Sequence changes in a minibinder designed against an Actinomycetes ferredoxin

Target, ferredoxin: MRLHVASDRCTGHGRCYTLAAPDWLEPDDEGYVSVRDAEVEVPEGAEQQAHDAVAFCPENAISVLDRTAAR

Starting binder, 82 residues: SLRRAARQQIRFVRRIARKASRSQRREVRRLVRRIKRALRSREFSSEEEFMEVHEFFVHELRKAVRSGDYLLLMLNFLQKLQ

Predicted starting complex, target first:
């Protein structure tokens, strides 16, 4: 499972790296999530946190990719 | 959980503190210790209350990026938490 953050939508609210997935998502030095326009591997067992990150983002900047798309 | 969110906020504050100028590093570290204690002791009653604090930090952070004044950032954040 992989997670994608679209930079053209992300405004840096930070719900993803604070409320949803504070153990594996991190802010950059300006408060945006540190990985944008790229895929982040979702840790084993953290699938619900990835779904929470999608749901919590007020700008709908975050999506989950299936493992087929992650080759 | 809000406790995990607060721990992430502490890690973020500590990482940003490393950007302070050498002349300000001792005072910034002292403020960060106070910020850490305040975040650990604070009982956030809702996700919205926590997010207000986090968004305040980010707002001040973006000013610090432009000005280079990370000491002011930490002073303002500590006052917000008190």
């Amino acid at each position: 499972m992989r997670l994608h953050v679209a930079s053209d939508r992300c405004t840096g609210h930070g719900r993803c790296y604070t409320l949803a997935a504070p153990d594996w998502l991190e802010p950059d030095d300006e408060g945006y999530v540190s990985v944008r326009d790229a895929e982040v591997e979702v840790p084993e067992g953290a699938e619900q946190q990835a779904h929470d990150a999608v749901a919590f983002c007020p700008e709908n900047a975050i999506s989950v990719l299936d493992r087929t798309a992650a080759r | 959980s809000l406790r995990r969110a607060a721990r992430q906020q502490i890690r973020f504050v500590r990482r940003i503190a490393r950007k302070a100028s050498r002349s300000q590093r001792r005072e910034v570290r002292r403020l960060v210790r106070r910020i850490k204690r305040a975040l650990r002791s604070r009982e956030f009653s809702s996700e919205e209350e926590f997010m207000e604090v986090h968004e305040f930090f980010v707002h001040e952070l973006r000013k610090a990026v432009r000005s280079g004044d990370y000491l002011l950032l930490m002073l303002n954040f500590l006052q917000k938490l008190q």

The site comprised target Y17, T18 and their helical neighbours, together with loop residues from target P22 to Y32, among them the acidic run D28, D29 and E30. Binder helix 1 lay along this loop and presented R15 and K19 to target D29. Binder helix 3 placed M51 and H54 against the helical part of the site and reached target E30 and Y32 with R62. Below, residues belong to the binder unless marked as the target's.

All structures and outcomes were computed, not measured, with differences in binding judged by the score a structure prediction model gave each interface. Each mutant was made from the running best, initially the starting binder, and compared with it.

1. K19R exchanged one basic side chain for another in helix 1, where the lysine lay against target D29 and formed a salt bridge with it. The mutant was comparable to the running best by the score and was not kept. Arginine made the same contacts, suggesting that either cation suited this spot.

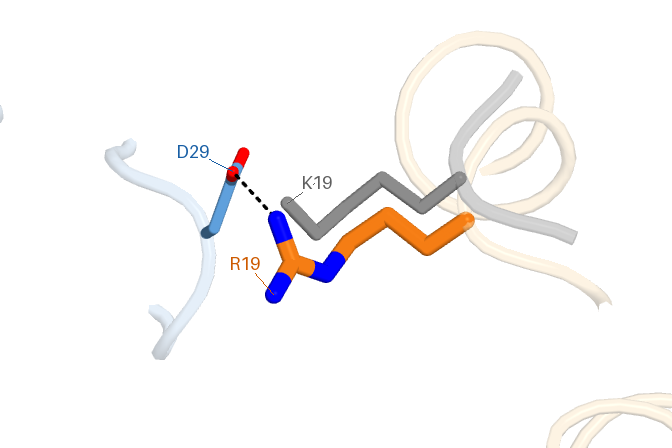
K19R beside target D29, with the old side chain in gray, the new one in orange and the target residue in blue. Here and below, any dashes link polar atoms that lie close in one sampled model; only those that persist from model to model count as bonds in the text.

2. H54Y altered a helix 3 histidine that hydrogen-bonded to target Y17 and rested against target Y17 and T18. By the score, the mutant was far inferior, and it was discarded. The model could not place it reliably on the target, so its contacts were unknown. The longer tyrosine may have been too bulky for the space that histidine occupied.

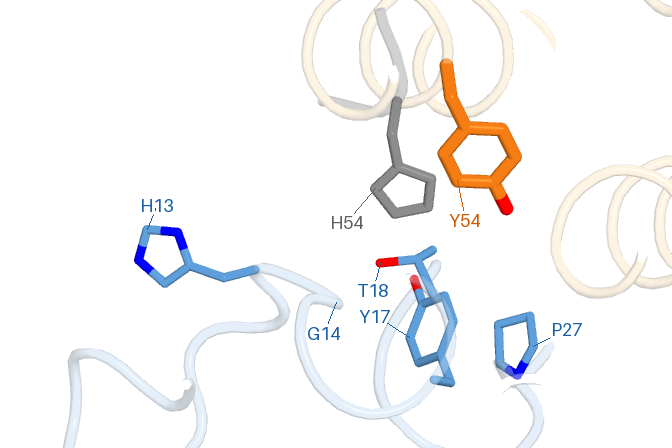
H54Y laid onto the earlier design's pose, with target H13, G14, Y17, T18 and P27.

3. R15N shortened a helix 1 arginine that formed a salt bridge with target D29 and hydrogen bonds to the backbone of target P27 and D28. The score was essentially unchanged, and the running best stood. Asparagine made no lasting contact with the target. The arginine's bonds therefore seemed to add little, perhaps because water competes well for exposed polar groups.

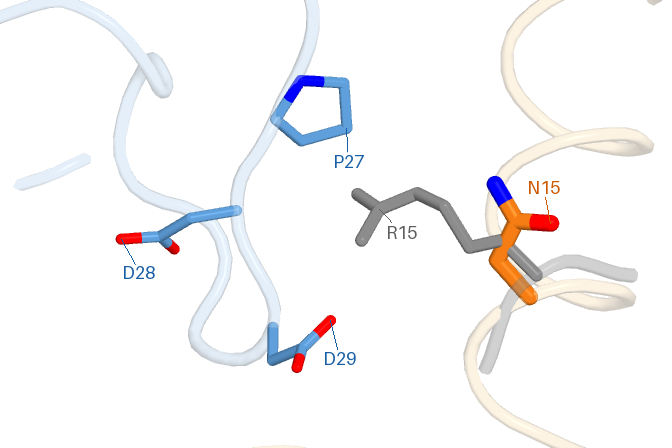
R15N with target P27, D28 and D29.

4. Q8Y/F12L/R15T/M51L changed both contacting helices. Q8 had touched target Y17 and P22 and hydrogen-bonded to their backbone and that of target L25. F12 had lain against target P27 and G31, R15 had bonded to target P27 through D29, and M51 had met target R15 and L19. The mutant was inferior by the score and was dropped. Y8 extended to target E26 and P27 but lacked the backbone bond to target Y17, L12 traded target G31 for D29, T15 only touched target D29, and L51 kept methionine's partners. Contacts of R11, I16 and R62 also shifted, and no single change could be blamed.

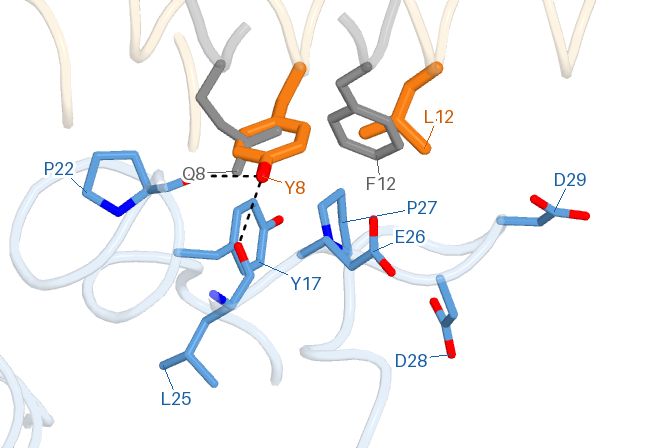
Q8Y and F12L with target Y17, P22 and L25 through D29.

5. R4L removed the charge from an early helix 1 residue that formed a salt bridge with target D23. This mutant was level with the running best by the score and was not adopted. Leucine only grazed target P22 and D23, while R15 and R62 gained contacts with target D28 and T11, respectively. The salt bridge was apparently dispensable, or was offset by those gains.

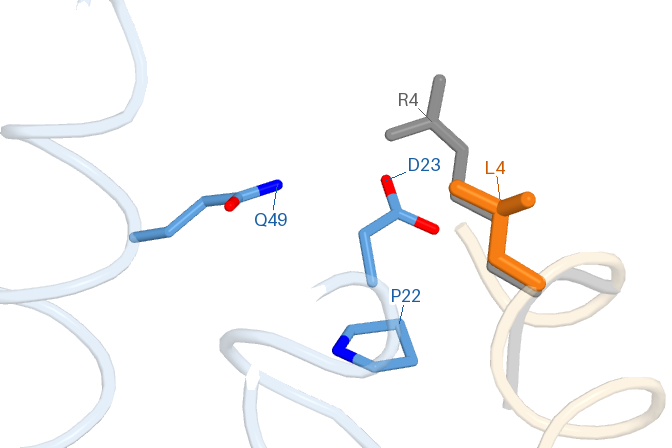
R4L with target P22, D23 and Q49.

6. E47R/F50Y/E55D/R62L ran along helix 3. E47 had touched target L19, F50 had touched target T18, and E55 had just brushed target H13. R62 had hydrogen-bonded to the backbone of target E30 and leaned on target Y32. The combination proved far inferior by the score and was rejected. No dependable binding geometry emerged. Leucine could not have supplied the arginine's hydrogen bond, but the charge reversal or either remaining change might also have mattered.

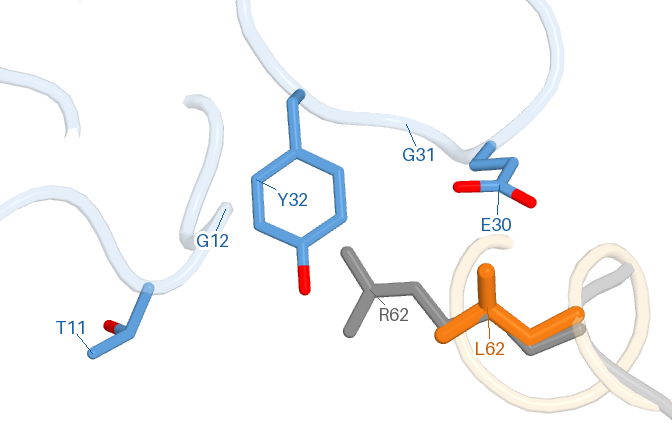
R62L laid onto the earlier design's pose, with target T11, G12, E30, G31 and Y32.

7. K19L put a nonpolar side chain in place of the helix 1 lysine paired with target D29. The two designs were about equal by the score, and lysine stayed. Leucine still touched target D29, without the salt bridge. Together with K19R, this suggested that position 19 accepted a positive charge but did not need one.

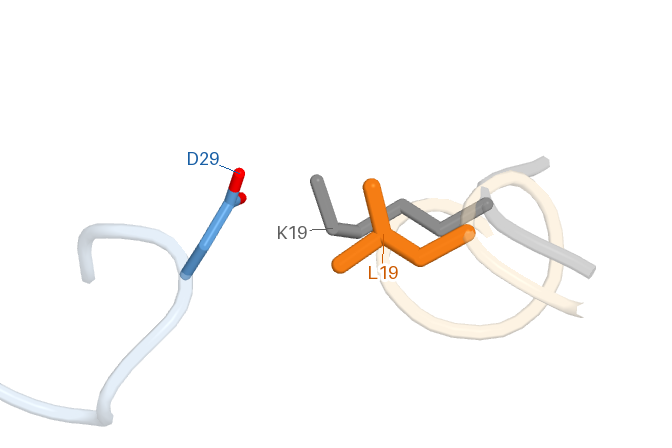
K19L with target D29.

8. Q8R/Q24E/S41R/K63L included one interface position, Q8 of helix 1, which lay against target Y17 and P22 and hydrogen-bonded to the nearby target backbone. Q24 and S41 in helix 2 and K63 in helix 3 had no persistent target contact. The mutant was superior by the score and became the running best, carrying all four changes forward. R8 lacked the backbone bonds but stretched across target Y17, P22 and P27, while the other new residues stayed off the interface. M51 gained a contact with target T18, and H54 lost its own. A long, positive side chain plausibly suited this proline-containing acidic loop, although its contribution was not isolated.

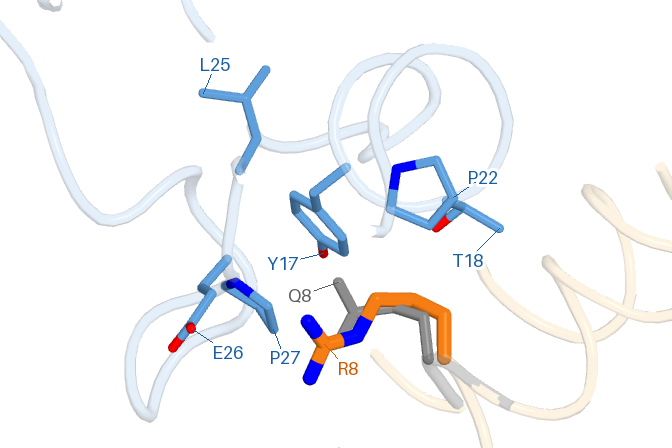
Q8R with target Y17, T18, P22, L25, E26 and P27.

9. R8M/R15Y/H54Y/L61F replaced four interface residues. In helix 1, R8 had spanned target Y17, P22 and P27, and R15 had bonded to target P27 through D29. In helix 3, H54 had engaged target Y17, and L61 had touched target E30. The result was far inferior by the score and was set aside. Its position on the target was uncertain. H54Y had been damaging alone and might have sufficed here, so little could be concluded about the other changes.

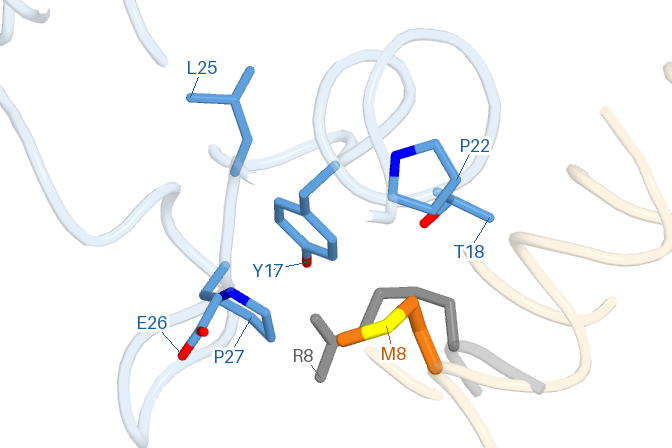
R8M laid onto the earlier design's pose, with target residues including Y17, P22 and P27.

10. E48Q neutralized a helix 3 glutamate that, in the running best, formed a salt bridge with target R15. By the score the mutant was inferior, and glutamate was retained. Glutamine still reached target R15, through a hydrogen bond. Because the two side chains are nearly the same size, the missing negative charge was the likely cause.

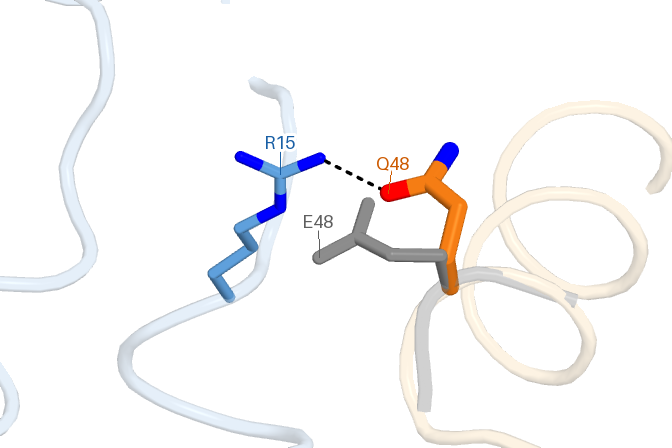
E48Q with target R15.

11. R4V/A5G/R8K/L61F combined three helix 1 changes with one in helix 3. R4 had at this stage touched target P22, and A5 had sat against target T18. R8 had covered target Y17, P22 and P27, while L61 had met target E30. The mutant was far inferior by the score and was not kept. The model found no convincing placement for it. Glycine and valine both favor helices less than the residues they replaced and may have loosened helix 1, though the four effects could not be separated.

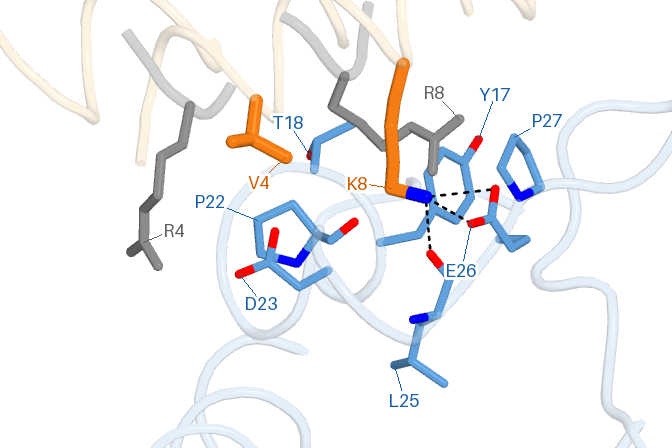
R8K and R4V with target residues including Y17, P22, D23 and P27.

12. A6K introduced a lysine at a helix 1 position where alanine had no regular contact with the target. The mutant was superior by the score, and the change entered the running best. Lysine made no such contact either, so the contacts did not explain the gain. Longer-range attraction to the acidic target was one possibility.

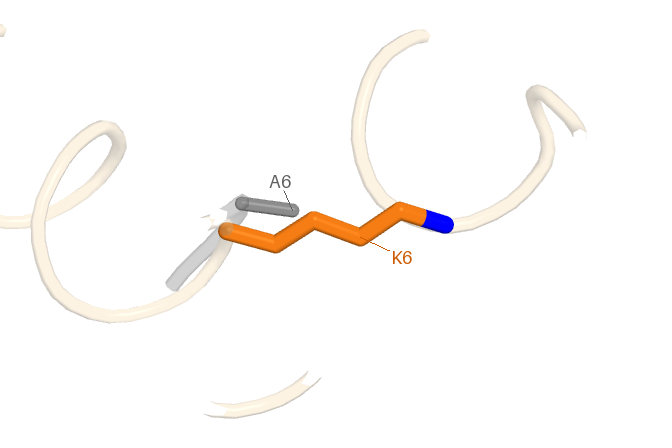
A6K, with no target residue close enough to be drawn.

13. R14K replaced a helix 1 arginine that lay outside the interface. The score hardly moved, and arginine remained. Lysine likewise found no stable partner on the target, and preserving the charge at such a position probably left little to alter.

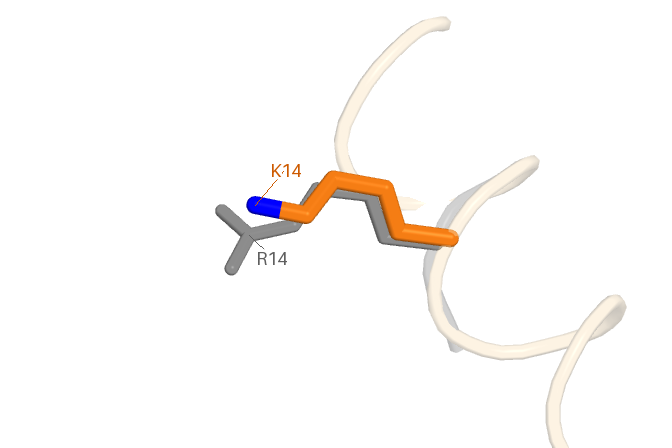
R14K, with no target residue near enough to show.

14. D69N removed a negative charge from a binder loop residue with no sustained target contact. The mutant was on a par with the running best by the score and was not carried forward. Asparagine also stayed out of the interface. Making the binder more positive thus did not appear to help at every position.

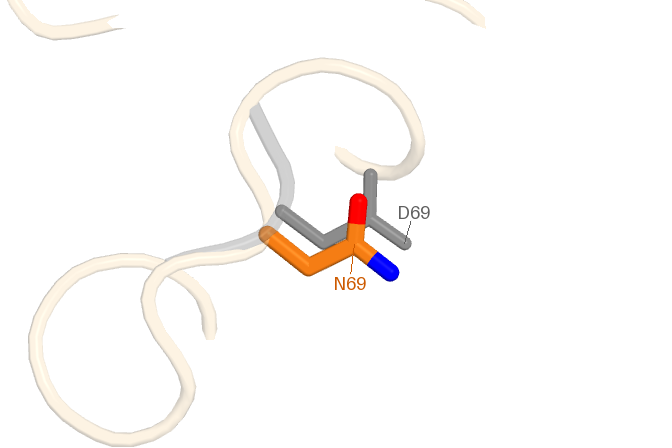
D69N, with no target residue within drawing distance.

15. R62S truncated the helix 3 arginine that hydrogen-bonded to the backbone of target E30 and rested on target Y32. This single change was far inferior by the score and was rejected. Serine held no contact with the target, and helix 1 also suffered: R4, A5 and R8 lost their contacts with target P22, T18 and Y17, respectively. The long arginine probably anchored one end of the interface and helped orient the whole binder, consistent with the mutant that contained R62L.

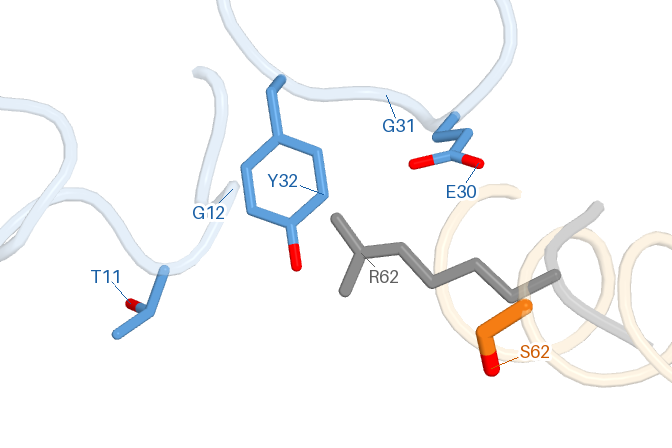
R62S with target T11, G12, E30, G31 and Y32.

16. A5S/R7N/K19P/M51V affected helices 1 and 3. A5 had touched target T18, R7 had lacked a steady partner, K19 had paired with target D29, and M51 had lain across target R15, T18 and L19. By the score, the mutant was far inferior, leaving the running best in place. No trustworthy complex was predicted. Proline may have disrupted helix 1, and the short, branched valine may have fallen short of methionine's partners, but neither was tested alone.

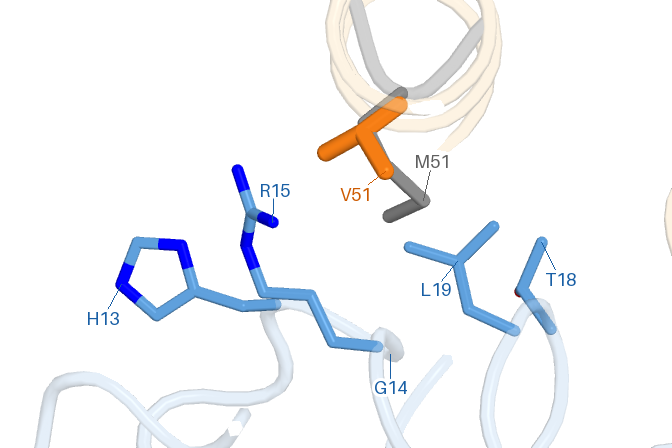
M51V laid onto the earlier design's pose, with target H13, G14, R15, T18 and L19.

17. H54Q substituted an amide for the helix 3 imidazole that both hydrogen-bonded to and pressed against target Y17. The mutant came out far inferior by the score, and histidine was kept. Glutamine preserved the hydrogen bond but lost the packing. Since tyrosine had also fared poorly, the site appeared to favor histidine's compact, polar ring over either a flexible amide or a larger aromatic.

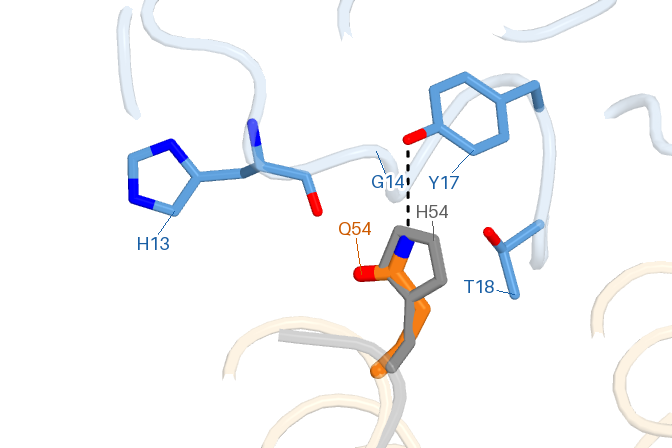
H54Q with target H13, G14, Y17 and T18.

18. M51F placed an aromatic ring in helix 3, where methionine contacted target R15, T18 and L19. It was far inferior to the running best by the score and was discarded. Phenylalanine kept target R15 and L19 and gained target H13, but lost target T18. The rigid ring probably followed this surface less well than flexible methionine, so hydrophobicity alone seemed insufficient.

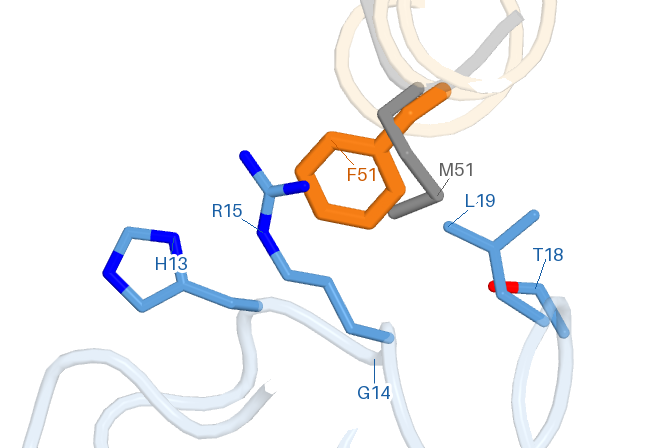
M51F with target H13, G14, R15, T18 and L19.

19. E52D shortened an acidic helix 3 residue that had no consistent contact with the target. The mutant was superior by the score and became the running best. Aspartate kept the charge and also remained off the interface, so the contacts offered no explanation for the gain.

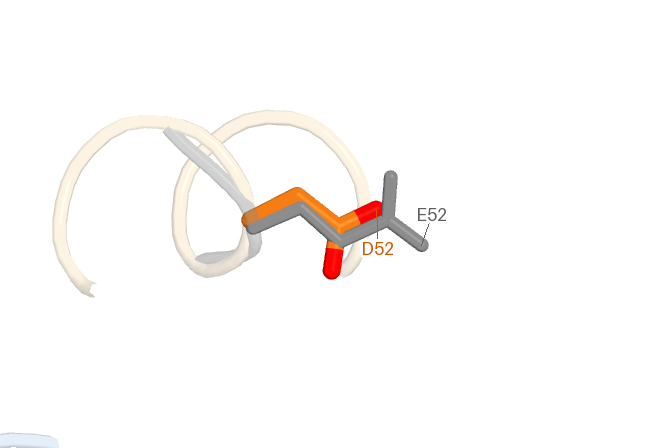
E52D, with no target residue close enough to appear.

The best design overall carried A6K/Q8R/Q24E/S41R/E52D/K63L: SLRRAKRRQIRFVRRIARKASRSERREVRRLVRRIKRALRRREFSSEEEFMDVHEFFVHELRLAVRSGDYLLLMLNFLQKLQ

It was far superior to the starting binder by the score, and its interface was predicted with confidence. Of the six new residues, only R8 steadily contacted the target. In the final model it lay against target Y17, P22, E26 and P27 and hydrogen-bonded to the backbone of target P22.

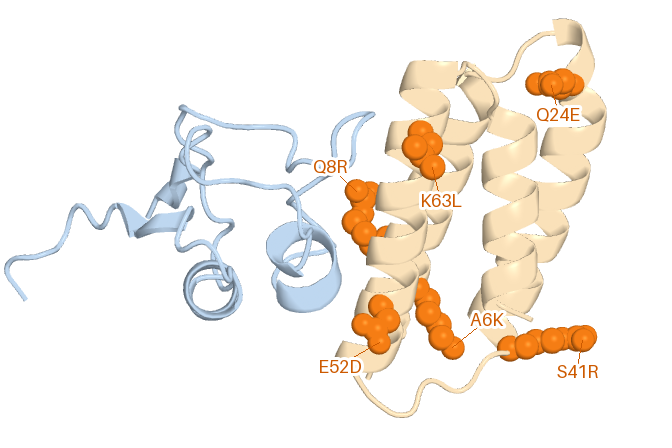
The whole final complex, with the target in pale blue, the binder in pale orange and side chains that differ from the start as orange spheres.

For this target, the predictions favored an interface carried chiefly by helix 3. They called for histidine at 54 to both pack against and hydrogen-bond to target Y17, flexible methionine at 51 across target R15, T18 and L19, and a long arginine at 62 reaching target Y32 and the backbone of target E30. A negative charge at 48 was also preferred, although its salt bridge to target R15 was not among the final contacts. On helix 1, arginine at 8 was favored as part of a group of changes, whereas the salt bridges from positions 4, 15 and 19 could each be given up singly. K6 and D52 improved predicted binding without steady target contacts. The predictions argued against larger rings at 51 or 54, a flexible amide at 54, a short side chain at 62 and, less certainly, helix-weakening residues such as glycine or proline in helix 1.